The nanobody described here covers a helical surface where acidic side chains lie among asparagines, lysines and exposed hydrophobic groups. That surface belongs to a WXG100 family type VII secretion target protein from Coprococcus. All structures are predictions, and every statement about binding is inferred from them without any measurement.

Target sequence: MDTKEKMSMDEYNEIMSVVNQIEFAADEMKNDTVAELDKMVEKLTKVWQGEASDEYILRMKALRDWILNTVKSVYEAVENMSIEINNQYVD

Starting nanobody: QVQLQESGGGLVQPGGSLRLSCAASGSTSGIKQMGWYRQAPGKQRELVAAINSDLLPRMADSVKGRFTISRDNAKNTVYLQMNSLKPEDTAVYYCTARRRGDIDYYWGQGTQVTVSS

The two are predicted to dock like this:
């Protein structure tokens, strides 16, 4: 019992606010950053053509996919952090 | 599948107030995040506010102190109270929701808010 330190309500609220901001940042990466990358790749495909441009466009699409996998990992981390924080707060 | 229905938009004078509502229906038991984006003509869509199922809010800097987001989990409904409205708040406002474990968002059809004298 004493080895599991109980978190105050103020500490809980502050920590959960940070976790919430992390999740919101991942939400913005998904909804804003990836969407803008998709628009920019579309524009680039129209104005720059050839084997060199095809290779760089492929690399940009791979970066986009990596960002999406990062968003998924952040969501998983947020869920795990929330569980641990709730365990430390304990009703 | 989640369906989102916005209401409460309209025409208002500068300095006025509006309250937007968005009710979620369908497979609503896992909704983690609800919120509002807006898009003015010729501009990119931008976050206005979001709130999670623990009722923790996030507000865009441009609306802090003027807008308040709230959520009724029992009704699966999110609200946006908009006070001290300015002409630059004129936009189509879209309700959003994300289910736990999903990466994709659900979007409403949008509601027009126009701030003009």
């Amino acid at each position: 019992m004493d080895t599991k330190e109980k978190m105050s309500m103020d500490e809980y609220n502050e920590i959960m606010s940070v976790v919430n901001q992390i999740e919101f940042a991942a939400d913005e990466m998904k909804n804003d950053t990836v969407a803008e990358l998709d628009k920019m790749v579309e524009k680039l495909t129209k104005v720059w053509q050839g084997e060199a441009s095809d290779e760089y466009i492929l690399r940009m699409k791979a970066l986009r996919d990596w960002i999406l996998n990062t968003v998924k990992s952040v969501y998983e981390a947020v869920e795990n952090m929330s569980i641990e924080i709730n365990n430390q707060y304990v009703d | 599948q989640v369906q989102l229905q916005e209401s409460g938009g309209g025409l208002v004078q500068p300095g006025g107030s509006l309250r937007l509502s968005c009710a979620a229906s369908g497979s609503t038991s896992g909704i983690k995040q609800m919120g509002w984006y807006r898009q003015a003509p010729g501009k990119q869509r931008e976050l206005v506010a979001a709130i999670n199922s623990d009722l923790l809010p996030r507000m865009a800097d441009s609306v802090k102190g003027r807008f308040t987001i709230s959520r009724d989990n029992a009704k699966n409904t999110v609200y946006l109270q908009m006070n001290s409205l300015k002409p630059e708040d004129t936009a189509v406002y879209y309700c959003t929701a994300r289910r736990r474990g999903d990466i994709d968002y659900y979007w409403g059809q949008g509601t027009q808010v126009t701030v003009s004298s």

Residues are numbered sequentially along each chain, not by an antibody scheme. Each trial modifies the running best, initially the starting nanobody, and is compared with it.

Trial 1. What happens on changing the binder's glutamine 33 to arginine in CDR1 and leucine 56 to phenylalanine in CDR2?

Result: Computed binding goes up, and this variant becomes the running best. Gln33 rests against target Phe24; Arg33 keeps that contact and adds salt bridges to target Glu23 and Asp27. Phe56 covers target Met16 and Asn20, as leucine does. The new charge pairs are a plausible cause, though neither substitution is tested alone.

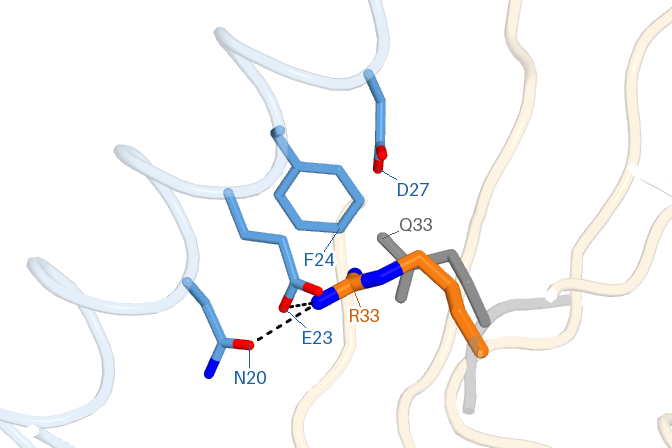
Glutamine 33 to arginine near target Glu23, Phe24 and Asp27, with the old side chain gray, the new one orange and target residues blue. Each close-up shows one of several predicted models, with close polar atoms joined by dashes; the text goes by what most predictions agree on, which may be fewer bonds.

Trial 2. How does the binder fare with lysine 32 to tyrosine in CDR1, plus phenylalanine 56 to tyrosine?

Result: The pair is strongly disfavored by the calculation. In the running best, Lys32 forms salt bridges with target Glu23 and Glu79, which a neutral tyrosine cannot do. The variant cannot be placed reliably on the target, so its contacts are unknown.

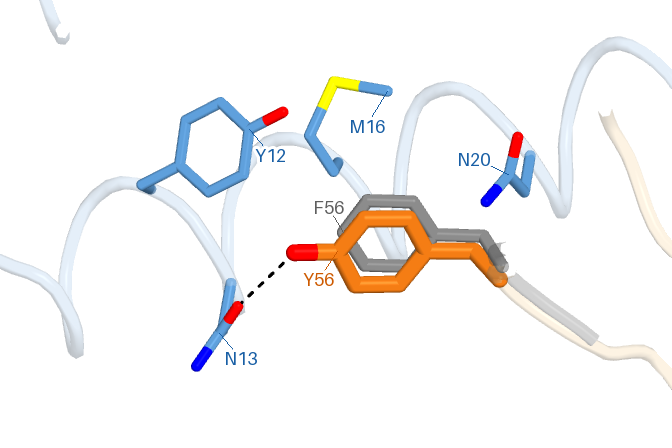
Phenylalanine 56 to tyrosine near target Met16 and Asn20.

Trial 3. What about arginine 100 to asparagine and aspartate 104 to glutamate, both in CDR3?

Result: This is a poorer predicted binder. Arg100 lies against target Glu79 and pairs with its charge, whereas Asn100 offers only a hydrogen bond. Either acid at binder position 104 forms a salt bridge with target Lys30. The lost charge pair may matter, but so may the longer glutamate.

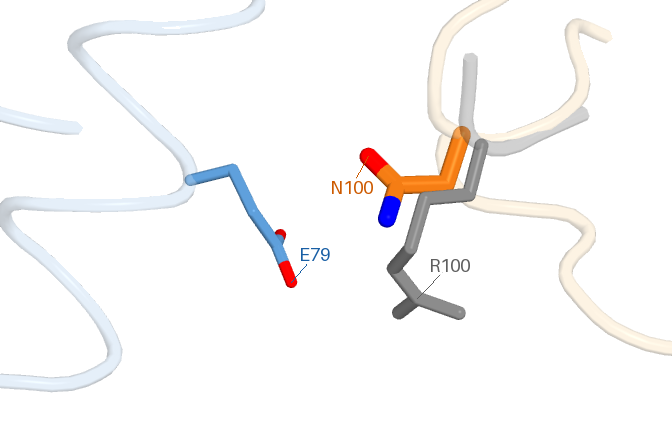
Arginine 100 to asparagine beside target Glu79.

Trial 4. What is the effect of phenylalanine 56 to aspartate?

Result: Computed binding goes down. Asp56 still touches target Asn20 but leaves Met16, probably because a small, charged group is a poor partner for methionine. Binder Arg33 also loses its salt bridge to target Glu23, which gains a hydrogen bond from binder Asn52.

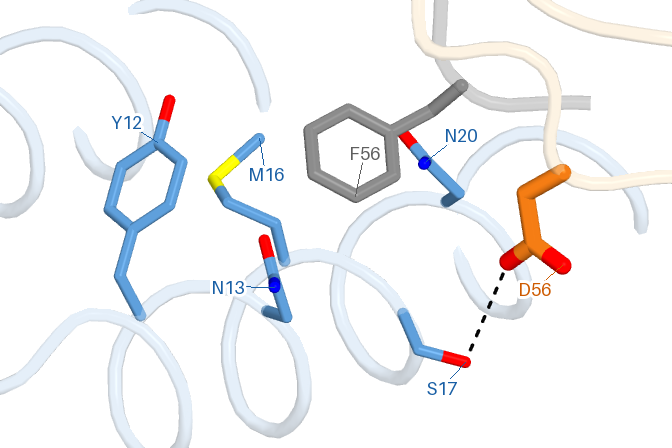
Phenylalanine 56 to aspartate near target Met16, Ser17 and Asn20.

Trial 5. What does lysine 32 to tyrosine do on its own?

Result: It is predicted to diminish binding. The ring lies against target Glu23 and Glu79 without lysine's salt bridges, and the bridge from binder Arg58 to target Glu28 also disappears. New packing elsewhere apparently fails to compensate. The drop is smaller than in trial 2, suggesting that Tyr56 adds to the loss there.

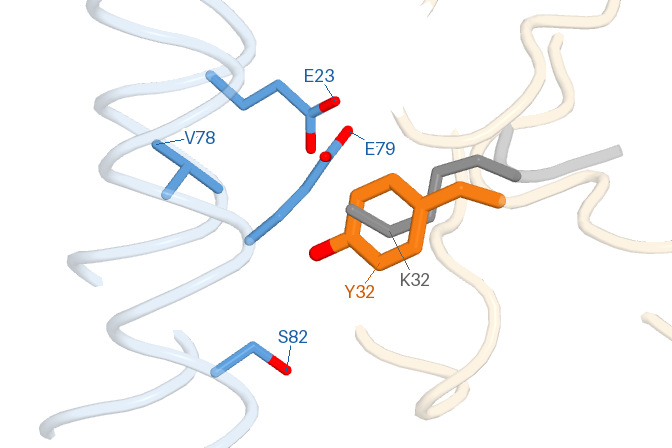
Lysine 32 to tyrosine near target Glu23 and Glu79.

Trial 6. How does arginine 98 to asparagine, in CDR3, compare?

Result: The calculation disfavors it. Arg98 forms salt bridges with target Glu23 and Asp27 and leans on Tyr75, while Asn98 instead hydrogen-bonds to target Asn31. Binder Lys32 also loses its bridge to target Glu79. Both length and positive charge seem useful at position 98.

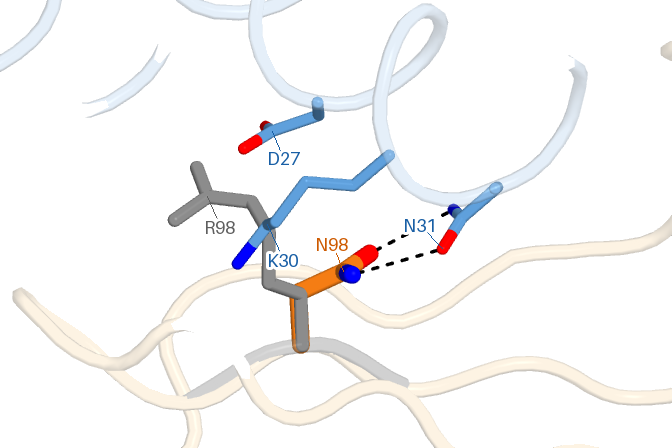
Arginine 98 to asparagine near target Asp27, Lys30 and Asn31, with the old binder laid onto the new pose.

Trial 7. What follows from alanine 50 to tryptophan with phenylalanine 56 to serine, both in CDR2?

Result: Computed binding falls sharply. In the running best, Ala50 just grazes target Phe24, and Phe56 covers target Met16 and Asn20. Tryptophan might crowd the interface and serine might leave the methionine bare, but there is no trustworthy model of the complex to check either idea.

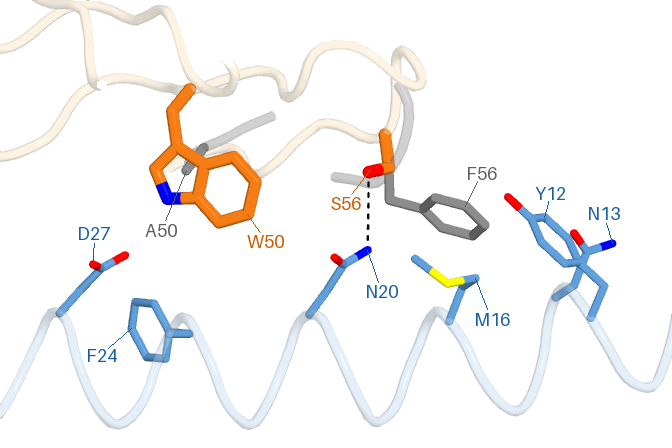
Alanine 50 to tryptophan and phenylalanine 56 to serine near target Met16, Asn20 and Phe24.

Trial 8. What about aspartate 54 to asparagine in CDR2, together with arginine 98 to tyrosine?

Result: The variant is a much poorer predicted binder, and its position on the target is uncertain. Asp54 makes only marginal contact with target Met16, whereas Arg98 engages two target acids. Losing the arginine is the likelier cause, in line with trial 6, although the effects are not separated.

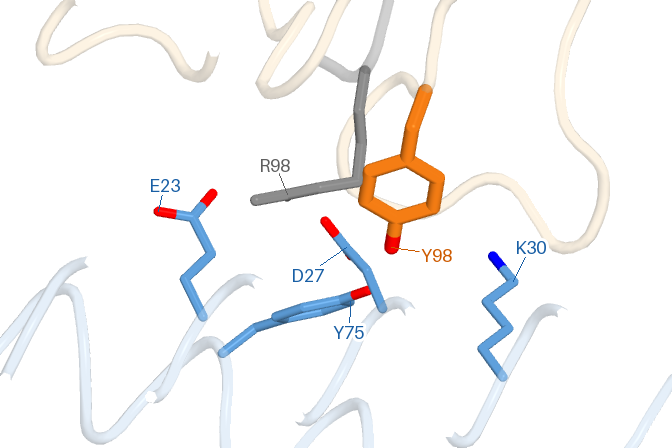
Arginine 98 to tyrosine near target Glu23, Asp27 and Tyr75.

Trial 9. How does the binder fare with phenylalanine 56 to arginine and arginine 58 to alanine, both in CDR2?

Result: The pair is predicted to boost binding and is carried forward. Arg56 preserves the packing against target Met16 and adds a hydrogen bond to target Asn13 and a backbone hydrogen bond with Asn20. Its long hydrocarbon stem and polar tip may suit this mixed patch. Ala58 still touches target Phe24 but gives up the salt bridge to Glu28. Elsewhere, binder framework residue Tyr37 gains contacts with target Asp27 and Asn31, while binder Arg98 loses its bridge to Asp27. Neither substitution can be credited alone.

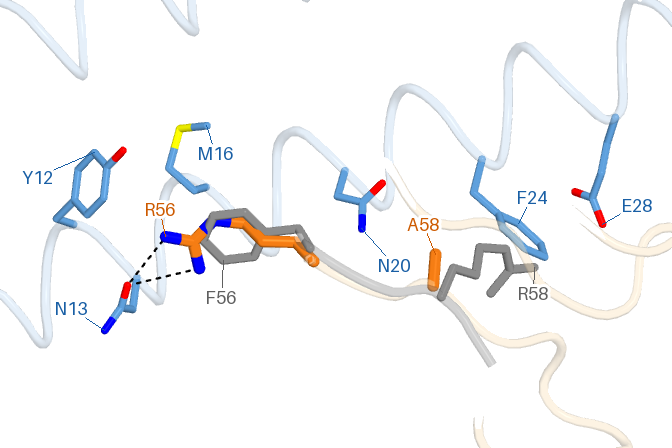
Phenylalanine 56 to arginine and arginine 58 to alanine near target Asn13, Met16, Asn20, Phe24 and Glu28.

Trial 10. What does isoleucine 103 to methionine do in CDR3?

Result: Computed binding is about the same, so Ile103 stays. Both side chains nestle against target Lys30, Leu68, Val71, Lys72 and Tyr75, suggesting that this patch accepts either hydrophobic shape.

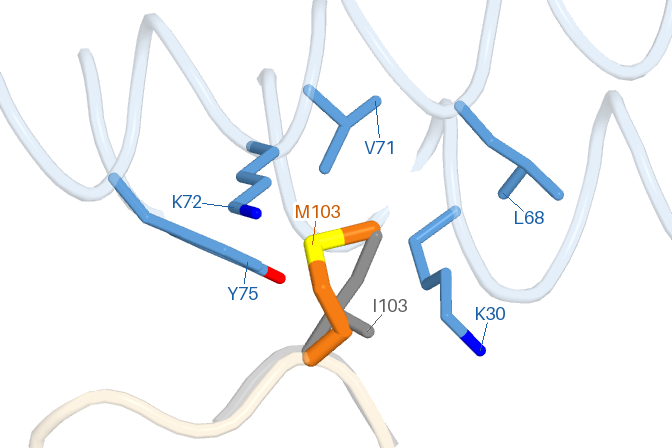
Isoleucine 103 to methionine among target Lys30, Leu68, Val71, Lys72 and Tyr75.

Trial 11. What happens with arginine 98 to glycine and tyrosine 105 to serine, both in CDR3?

Result: The calculation strongly disfavors them and yields no dependable binding geometry. Glycine removes the side chain that pairs with target Glu23 and rests on Tyr75, and it may loosen the loop. Serine may be too short to reproduce Tyr105's hydrogen bonds to target Asp27 and Tyr75.

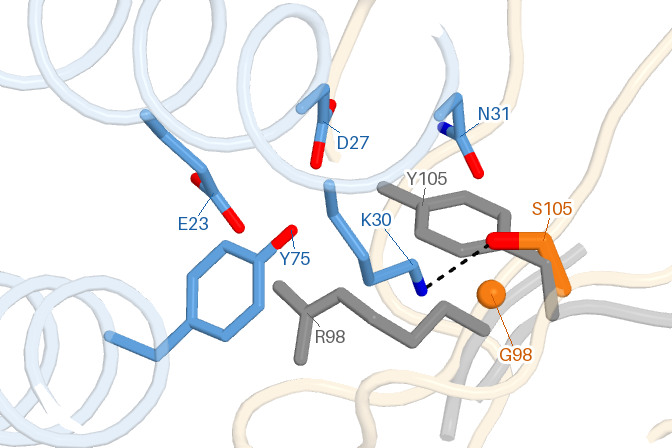
Arginine 98 to glycine and tyrosine 105 to serine near target Glu23, Asp27 and Tyr75.

Trial 12. How does arginine 33 to serine with isoleucine 103 to threonine compare?

Result: Computed binding drops steeply, and the new contacts cannot be assigned with confidence. Serine cannot replace Arg33's salt bridges to target Glu23 and Asp27, and threonine offers less hydrophobic surface to the patch around target Val71. Either could contribute.

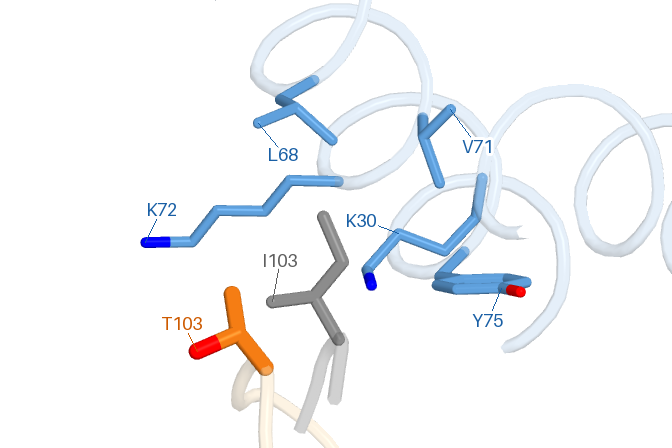
Isoleucine 103 to threonine near target Val71, Lys72 and Tyr75, with the variant laid onto the earlier design's pose.

Trial 13. What does lysine 32 to tyrosine do now that the binder carries Arg56 and Ala58?

Result: It again gives a poorer predicted binder. Tyr32 touches and hydrogen-bonds to target Glu23, but the salt bridges to Glu23 and Glu79 are gone, and binder Arg33 and Arg56 lose hydrogen bonds. The same outcome in two backgrounds points to a preference for positive charge here.

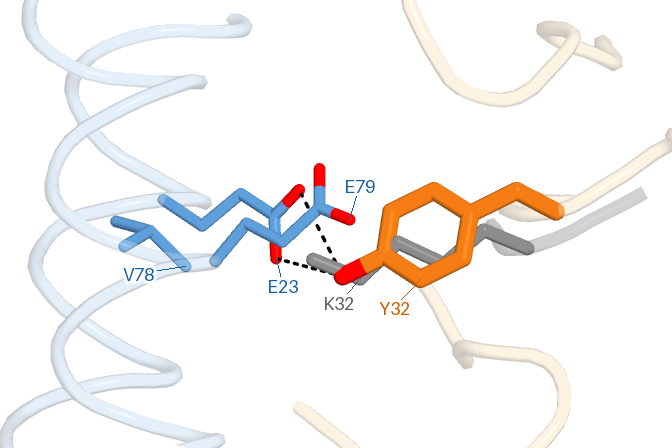
Lysine 32 to tyrosine near target Glu23, Val78 and Glu79.

Trial 14. What is the effect of arginine 100 to serine?

Result: Predicted binding is essentially unchanged, and Arg100 is kept. Serine hardly reaches target Glu79, so arginine's salt bridge to it appears dispensable here. Loss of that bridge is therefore a doubtful explanation for trial 3, whose result the contacts leave unexplained.

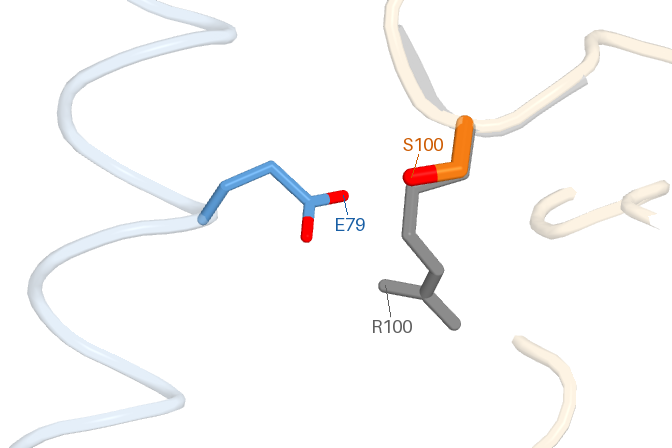
Arginine 100 to serine beside target Glu79.

Trial 15. What about tyrosine 105 to aspartate?

Result: It is favored by the calculation and joins the running best. Tyrosine's hydrogen bonds to target Asp27 and Tyr75 give way to a salt bridge with target Lys30. That lysine loses its bridge to binder Asp104, gains a backbone hydrogen bond with binder Ile103 and now lies close to binder Arg98. The new carboxylate may help offset these neighboring positive charges.

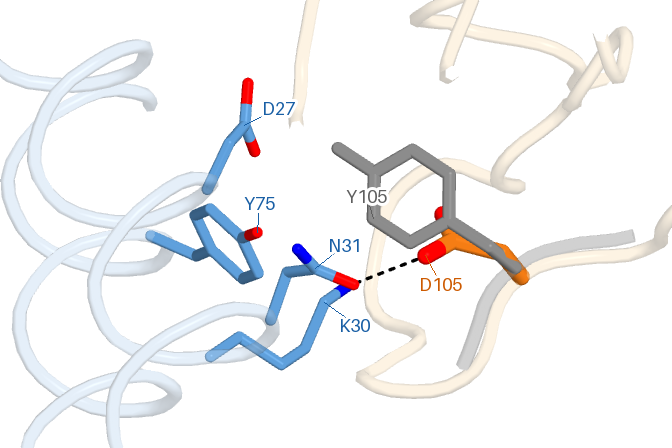
Tyrosine 105 to aspartate near target Asp27, Lys30 and Tyr75.

Trial 16. What follows from methionine 59 to phenylalanine in CDR2, with isoleucine 103 to serine?

Result: Computed binding holds roughly level, and neither substitution is kept. Both residues at position 59 only brush target Phe24. Ser103 loses packing against target Lys30 and Val71 but retains the backbone hydrogen bond with Lys30 and contact with Lys72 and Tyr75. Hydrophobic bulk at 103 thus seems unnecessary in this background.

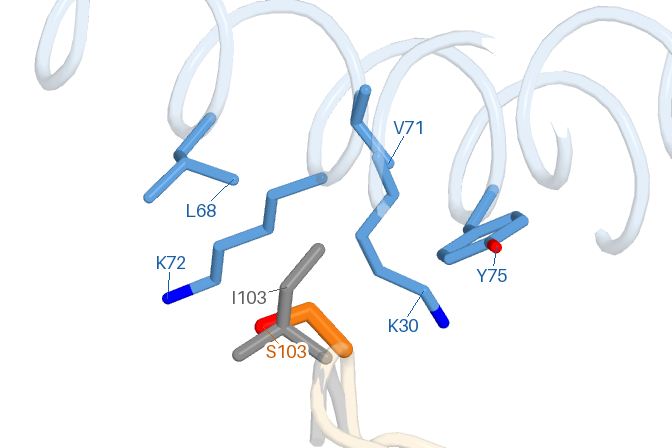
Isoleucine 103 to serine near target Lys30, Val71, Lys72 and Tyr75.

The best design of the series is that of trial 15, a far better predicted binder than the start, with a confidently modelled interface. It carries glutamine 33 to arginine, leucine 56 to arginine, arginine 58 to alanine and tyrosine 105 to aspartate.

Final sequence: QVQLQESGGGLVQPGGSLRLSCAASGSTSGIKRMGWYRQAPGKQRELVAAINSDLRPAMADSVKGRFTISRDNAKNTVYLQMNSLKPEDTAVYYCTARRRGDIDDYWGQGTQVTVSS

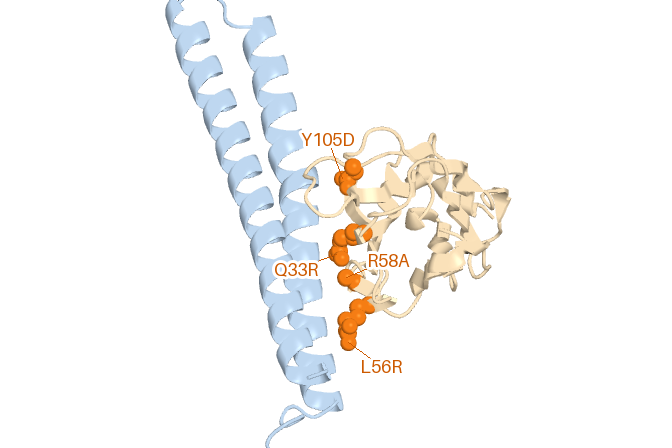
The whole final complex, with the target pale blue, the binder pale orange and side chains that differ from the start as orange spheres.

Against this target, the predictions favor long, positive side chains at binder positions 32, 33 and 98, facing the acidic cluster of target Glu23, Asp27 and Glu79. They also favor aspartate at binder position 105, opposite target Lys30. At position 56 they prefer a side chain that reaches target Met16, with arginine doing best when accompanied by alanine at 58. Binder Leu47, Ala50 and Ala58 provide modelled nonpolar cover for target Phe24, while binder positions 59, 100 and 103 appear to tolerate some change. The predictions argue against tyrosine at 32, aspartate at 56 and neutral replacements for Arg98. Serine at 33 and tryptophan at 50 also warrant caution, though each is seen only alongside another substitution.